# Side-chain swaps in a nanobody against a RelE/ParE family toxin

The surface that this nanobody covers on its target, a type II toxin-antitoxin system RelE/ParE family toxin, is made of an N-terminal loop, two helical stretches and the loop that follows the second. All structures and outcomes here are computed, and none is measured.

Target sequence: MEVFRMTIKDDIKAINKDIFEAKNWEQMVQRTKYWVVKLKNIYPDYNFKTYFKPLRDRNIIFIDYKVKGVY

Starting nanobody, the binder: EVQLVESGGGLVQAGESLRLSCAASGSTDDIKQWGWYRQPPGKQREGVAAIRFPGTTRYAESVKGRFAISKANAKNTVYLQMNSLRPEDTAVYYCKVEAARANYWGQGTQVTVSS

Numbering runs sequentially along each chain, without an antibody scheme. Every swap is in the binder, and each step is built on and compared with the best design so far, initially the starting nanobody.

## 1. F53Y, A100D and R101Y

In CDR2, F53 rests against target D11, I15, W35 and I42. In CDR3, A100 contacts target I42 and P44, while R101 contacts P44 and forms a salt bridge with D45. Predicted affinity decreases, and the variant has no reliable binding position. Burying a hydroxyl, placing a charge beside nonpolar residues or losing the salt bridge could each be responsible.

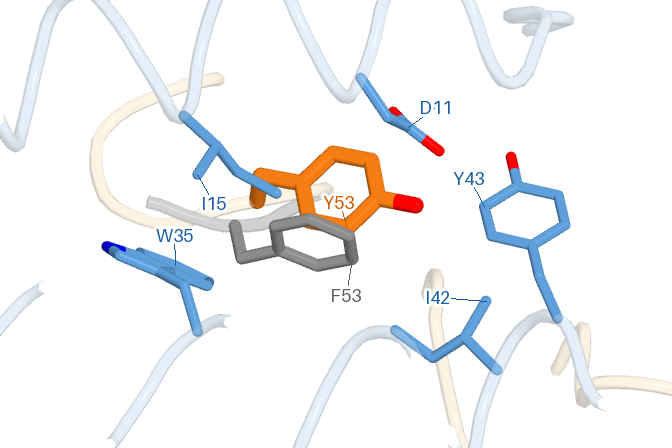
F53Y overlaid on the earlier design's pose near target D11, I15, W35 and I42, with the old side chain gray, the new one orange and target residues blue. Dashes in these pictures mark polar contacts in a single prediction; the text goes by what most predictions agree on, which may be fewer bonds.

## 2. D29K, R52K and F53L

D29 in CDR1 only grazes target K38 and N41. R52 lies against target M6 and pairs with D11, next to F53 on its largely nonpolar patch. Predicted binding is weaker, with no dependable placement. Lysine keeps the charge of R52 but offers fewer hydrogen bonds, leucine is smaller than phenylalanine, and K29 may repel target K38. These effects cannot be separated.

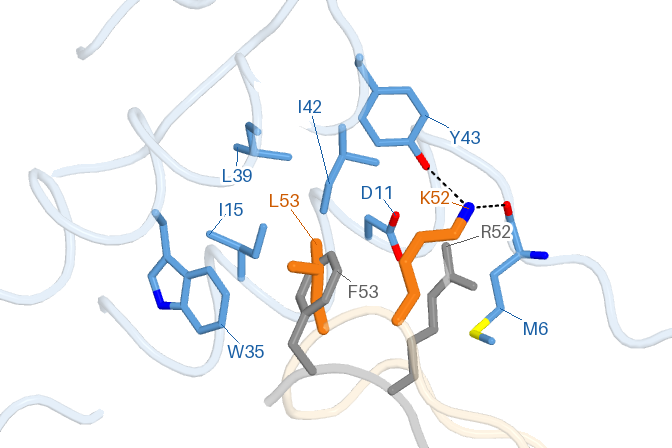
F53L and R52K with target M6, D11, I15, W35 and I42.

## 3. D29S, F53Y and E98A

These swaps replace the lightly engaged D29, the closely packed F53, and E98, a CDR3 residue with no lasting target contact. The variant is expected to be a weaker binder, and its position is uncertain. It shares F53Y with step 1, which casts suspicion on the hydroxyl without isolating it.

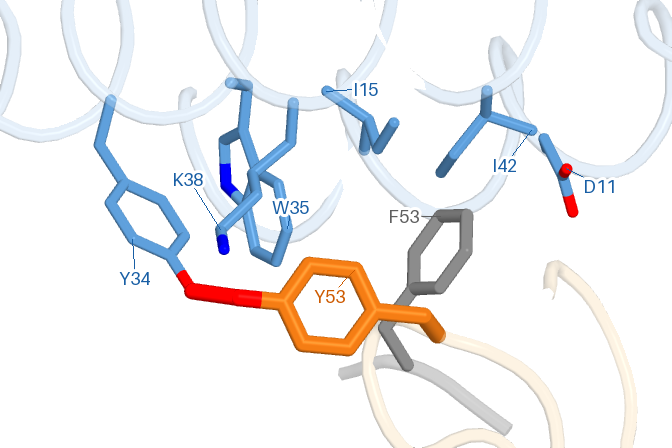
F53Y with target D11, I15, W35 and I42.

## 4. F53D

Aspartate replaces the ring that contacts target D11, I15, W35 and I42. Predicted affinity decreases, and no clear binding arrangement emerges. A short, charged side chain probably covers the nonpolar residues poorly and may also repel target D11.

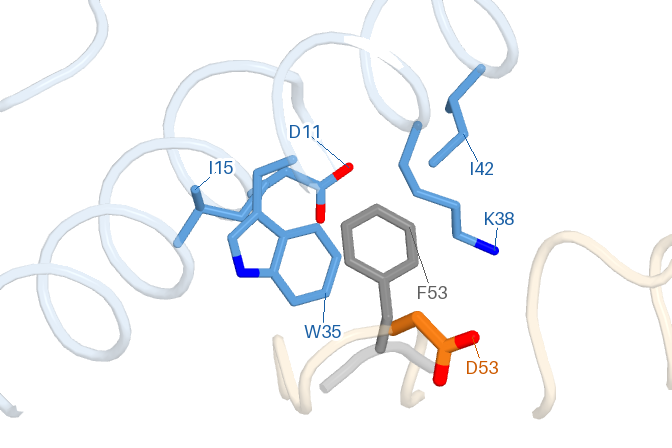
F53D with target D11, I15, W35, K38 and I42.

## 5. K32I

K32 in CDR1 lies against target I42. With isoleucine in its place, predicted binding is weaker. The complex is too uncertain to assign new contacts. Although isoleucine seems a natural partner for I42, its branched shape may fit less well than the long, flexible stem of lysine.

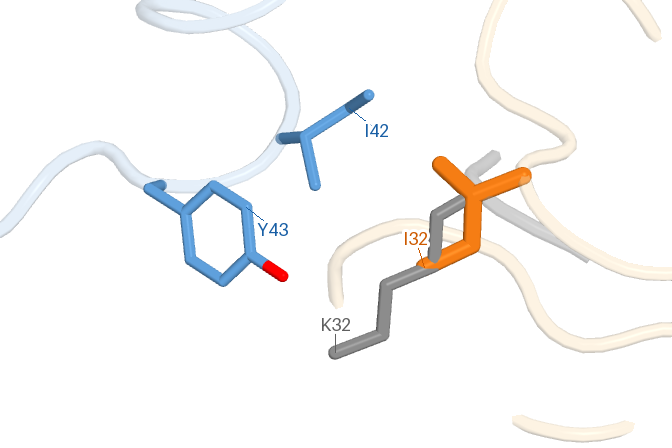
K32I with target I42 and Y43.

## 6. F53S

Serine takes the place of the ring lying on target I15, W35 and I42 and beside D11. The result is expected to be a weaker binder and lacks a reliable position. Serine is uncharged, so this result and F53D together suggest that the loss of nonpolar bulk is itself costly.

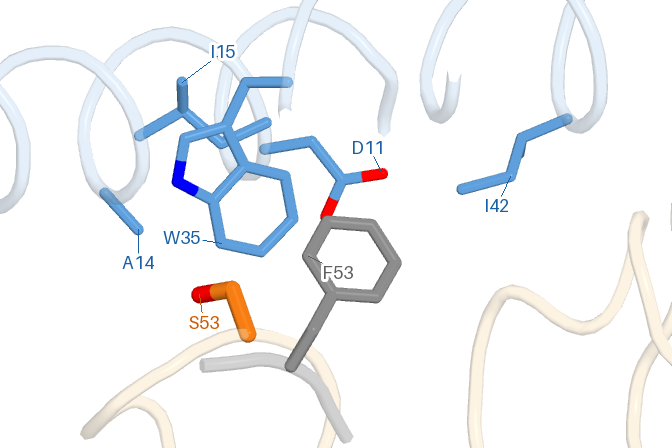
F53S with target D11, A14, I15, W35 and I42.

## 7. D29N

This swap removes the charge from D29, which brushes target K38 and N41. Predicted affinity is essentially unchanged, and the swap is not kept. N29 makes the same faint contacts, so the negative charge appears to contribute little here.

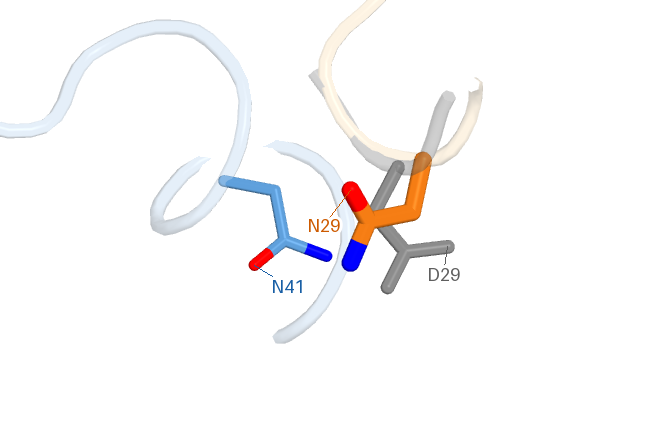
D29N with target N41.

## 8. Q33Y and F53M

Q33 in CDR1 hydrogen-bonds to the backbone of target F4, and F53 covers the patch around target W35. Predicted binding stays about the same, so the starting nanobody remains the best design so far.

Y33 loses the hydrogen bond and only skims F4. M53 retains target I15, W35 and I42 but not D11. Elsewhere, D29 gains a backbone hydrogen bond with target K38, and P54 reaches target A14. A sizeable nonpolar side chain can apparently stand in for the ring, although gains and losses may be cancelling.

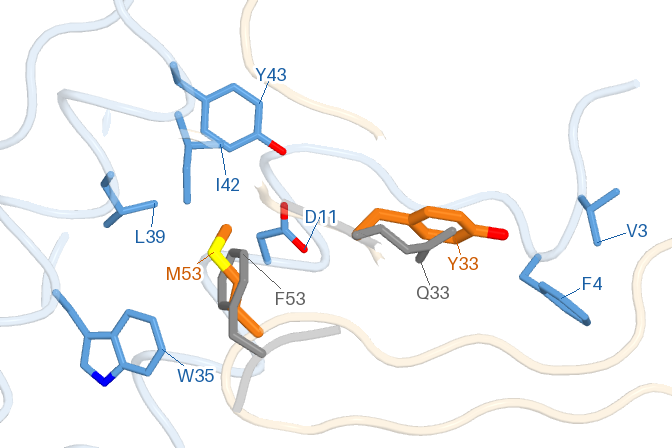
F53M and Q33Y with target F4, D11, W35 and I42.

## 9. D30G and R52K

D30 in CDR1 contacts target N41, while R52 contacts target M6 and forms its salt bridge with D11. Predicted affinity decreases, and the binder cannot be placed with confidence. As in step 2, lysine may be an inadequate substitute for arginine, but glycine also removes a contact and may loosen CDR1.

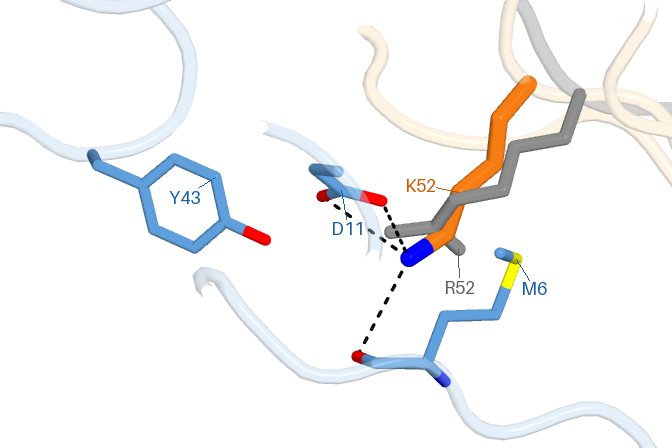
R52K with target M6, D11 and Y43.

## 10. K32L

Leucine replaces the lysine that leans on target I42. Predicted binding is weaker, without a settled position. Both branched nonpolar replacements have now cost predicted affinity on their own, which suggests that the reach, flexibility or charge of lysine matters more than added hydrophobicity.

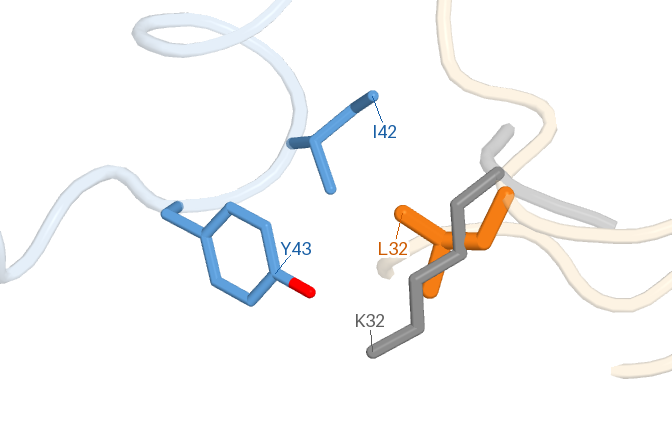
K32L with target I42 and Y43.

## 11. D30E and F53I

D30, which contacts target N41, grows by one carbon, and isoleucine replaces the F53 ring on target D11, I15, W35 and I42. Predicted affinity increases greatly. Both swaps are carried forward in the new best design so far.

E30 only brushes target N41 and I42, and I53 retains D11, W35 and I42 but loses I15. Around them, D29 gains a backbone hydrogen bond with target K38, K32 reaches target Y43, and P54 reaches target A14. The loops may be seated better, but the contacts do not explain the size of the gain, and neither swap can take sole credit.

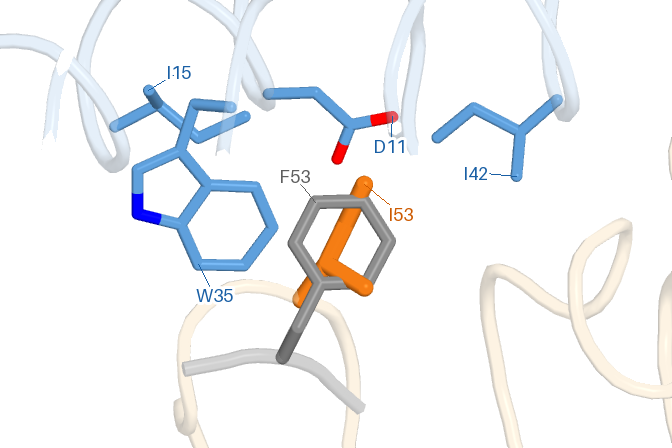
F53I with target D11, I15, W35 and I42.

## 12. D29E, A50K and R52D

D29 has its backbone hydrogen bond with target K38, and A50 in CDR2 rests on target F4. R52 now contacts target M6, pairs with D11 and hydrogen-bonds to Y43. The variant is expected to be a much weaker binder, and no trustworthy arrangement is found. Plausible causes are that D52 turns attraction to target D11 into repulsion and that K50 crowds target F4.

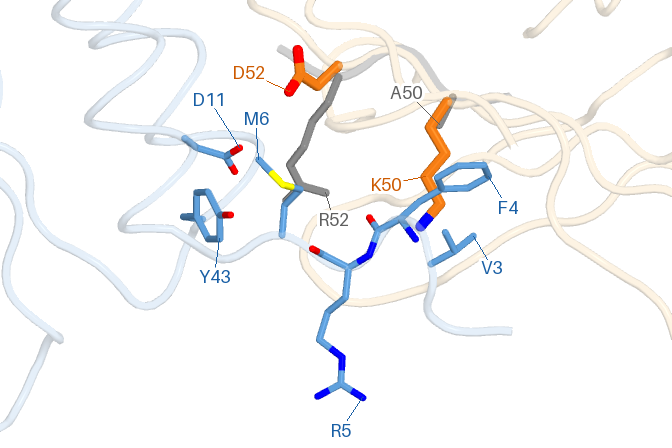
R52D and A50K overlaid on the earlier design's pose, with target F4, M6, D11 and Y43.

## 13. D29F and R58E

D29 is linked to target K38 by a backbone hydrogen bond, and R58 in CDR2 lies against target F4 and M6. Predicted binding is weaker, and the pair is set aside.

F29 makes no lasting target contact, while E58 still touches F4 and M6. R52 gains a hydrogen bond to the backbone of target M6 and T56 gains contact with that residue, but P54 loses target D18. The lost contacts may outweigh the new ones, though the cause is unclear.

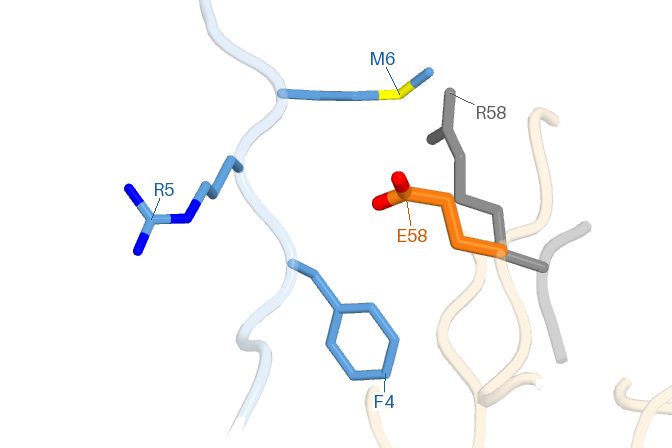
R58E with target F4, R5 and M6.

## 14. R52L, I53Y and P54W

Three consecutive CDR2 residues change. R52 engages target M6, D11 and Y43; I53 contacts D11, W35 and I42; and P54 contacts A14, I15, D18 and W35. Predicted affinity decreases sharply, leaving the binding position unresolved. Leucine cannot form the salt bridge or side-chain hydrogen bond of R52, and two large rings, one replacing a rigid proline, may distort the loop.

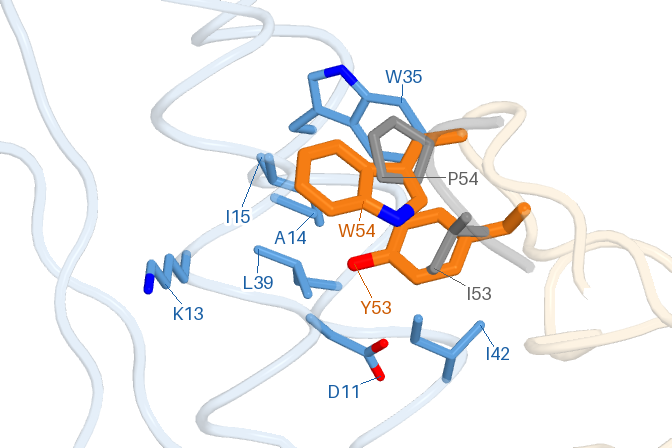
I53Y and P54W overlaid on the earlier design's pose, with target D11, A14, I15, W35 and I42.

## 15. D29F, I53F and A99G

D29 makes the backbone hydrogen bond with target K38, I53 contacts target D11, W35 and I42, and A99 in CDR3 has no persistent contact. This variant is expected to be a stronger binder, and all three swaps enter the best design so far.

The restored F53 adds target I15, L39 and Y43 to the contacts of isoleucine, while neither F29 nor G99 steadily touches the target. E30 gains a salt bridge with target K38 and closer contact with N41 and I42. Packing is lost between R52 and target D11, P54 and target D18, and A100 and target P44. Broader coverage by the ring is a likely contributor, but it is not isolated.

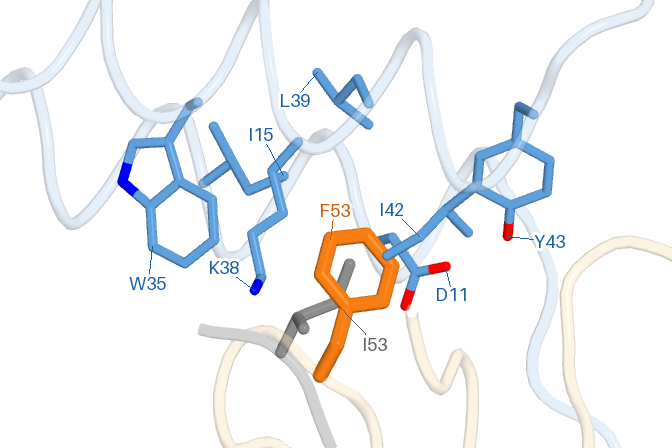
I53F with target D11, I15, W35, L39, I42 and Y43.

## 16. R58E

Glutamate replaces R58, which lies against target F4 and M6. Predicted affinity increases, and the swap is kept.

E58 contacts target F4, R5 and M6 and hydrogen-bonds to the backbone of R5 and M6. Elsewhere, F29 reaches target N41, R52 reaches target T7 and A100 regains target P44, while E30 loses its salt bridge and its packing on target I42. The carboxylate probably helps by accepting hydrogen bonds from backbone NH groups. These bonds are absent in step 13, where the variant differs only in having I53 and A99, so the benefit appears to depend on the rest of the binder.

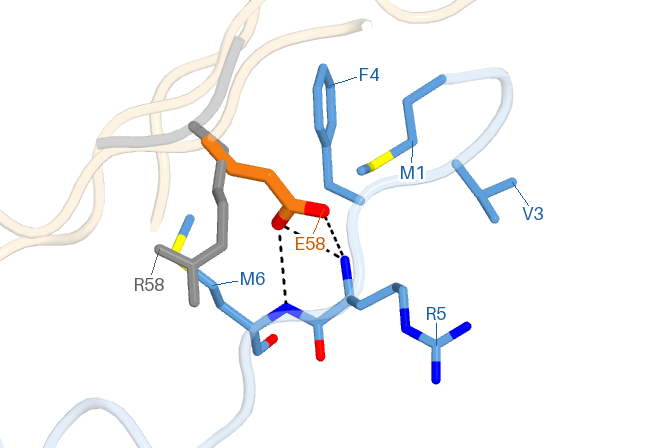
R58E with target V3, F4, R5 and M6.

## 17. I31T, A50F and F53Q

I31 in CDR1 now just grazes target I42, A50 rests on target F4, and F53 contacts target D11, I15, W35, K38, L39, I42 and Y43. Predicted binding is much weaker, with no reliable placement. Polar glutamine probably suits the patch around W35 poorly, and F50 may be too large beside target F4, but the three swaps cannot be disentangled.

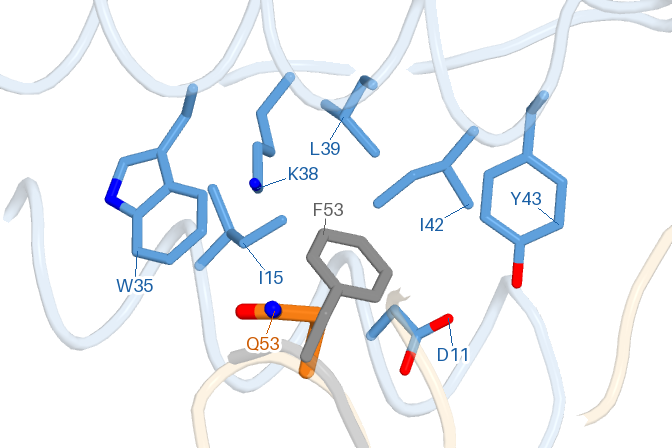
F53Q overlaid on the earlier design's pose, with target D11, I15, W35, L39, I42 and Y43.

## The final design

The best design overall comes from step 16. It differs from the start by D29F, D30E, R58E and A99G, has a confidently modelled interface, and is expected to be a much stronger binder.

Final sequence: EVQLVESGGGLVQAGESLRLSCAASGSTFEIKQWGWYRQPPGKQREGVAAIRFPGTTEYAESVKGRFAISKANAKNTVYLQMNSLRPEDTAVYYCKVEGARANYWGQGTQVTVSS

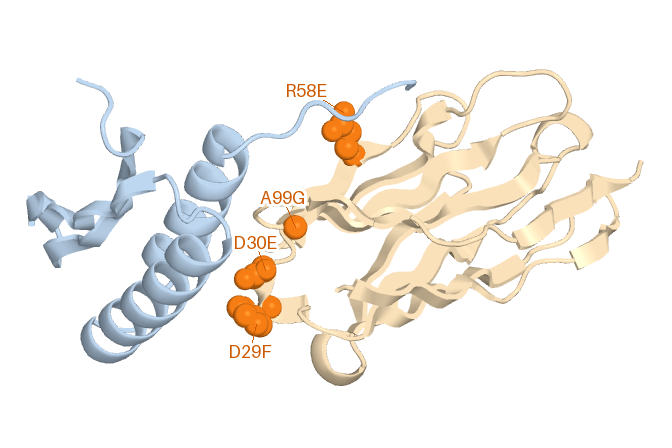
The whole final complex, with the target pale blue, the binder pale orange and the side chains that differ from the start as orange spheres.

## What this target wants from a binder

The predictions favor a sizeable nonpolar side chain at binder position 53, covering target I15, W35, L39 and I42, with P54 alongside. Phenylalanine makes the most contacts, while isoleucine and methionine are accommodated in combination with other swaps. Aspartate and serine each weaken predicted binding alone. Tyrosine, glutamine and leucine appear only in multiple swaps with weaker predicted binding, so their individual effects remain open.

They also favor arginine at binder position 52, pairing with target D11 and hydrogen-bonding to Y43 and the M6 backbone, although it is never swapped alone. Lysine is preferred to isoleucine or leucine at position 32, against target I42 and Y43.

Along the target's N-terminal loop, the predictions favor glutamate at binder position 58, provided it can reach the backbone of R5 and M6. Binder A50 and framework Y37 rest on target F4, and framework G47 forms a backbone hydrogen bond with target E2. At the other end of the site, binder A100 contacts target I42 and P44, and F29 contacts target N41. The separate contributions of F29, E30 and G99 are unresolved.

The changes to avoid, on these predictions, are small polar or acidic residues at binder position 53, branched nonpolar residues at 32 and, less certainly, loss of arginine at 52 or added bulk at 50.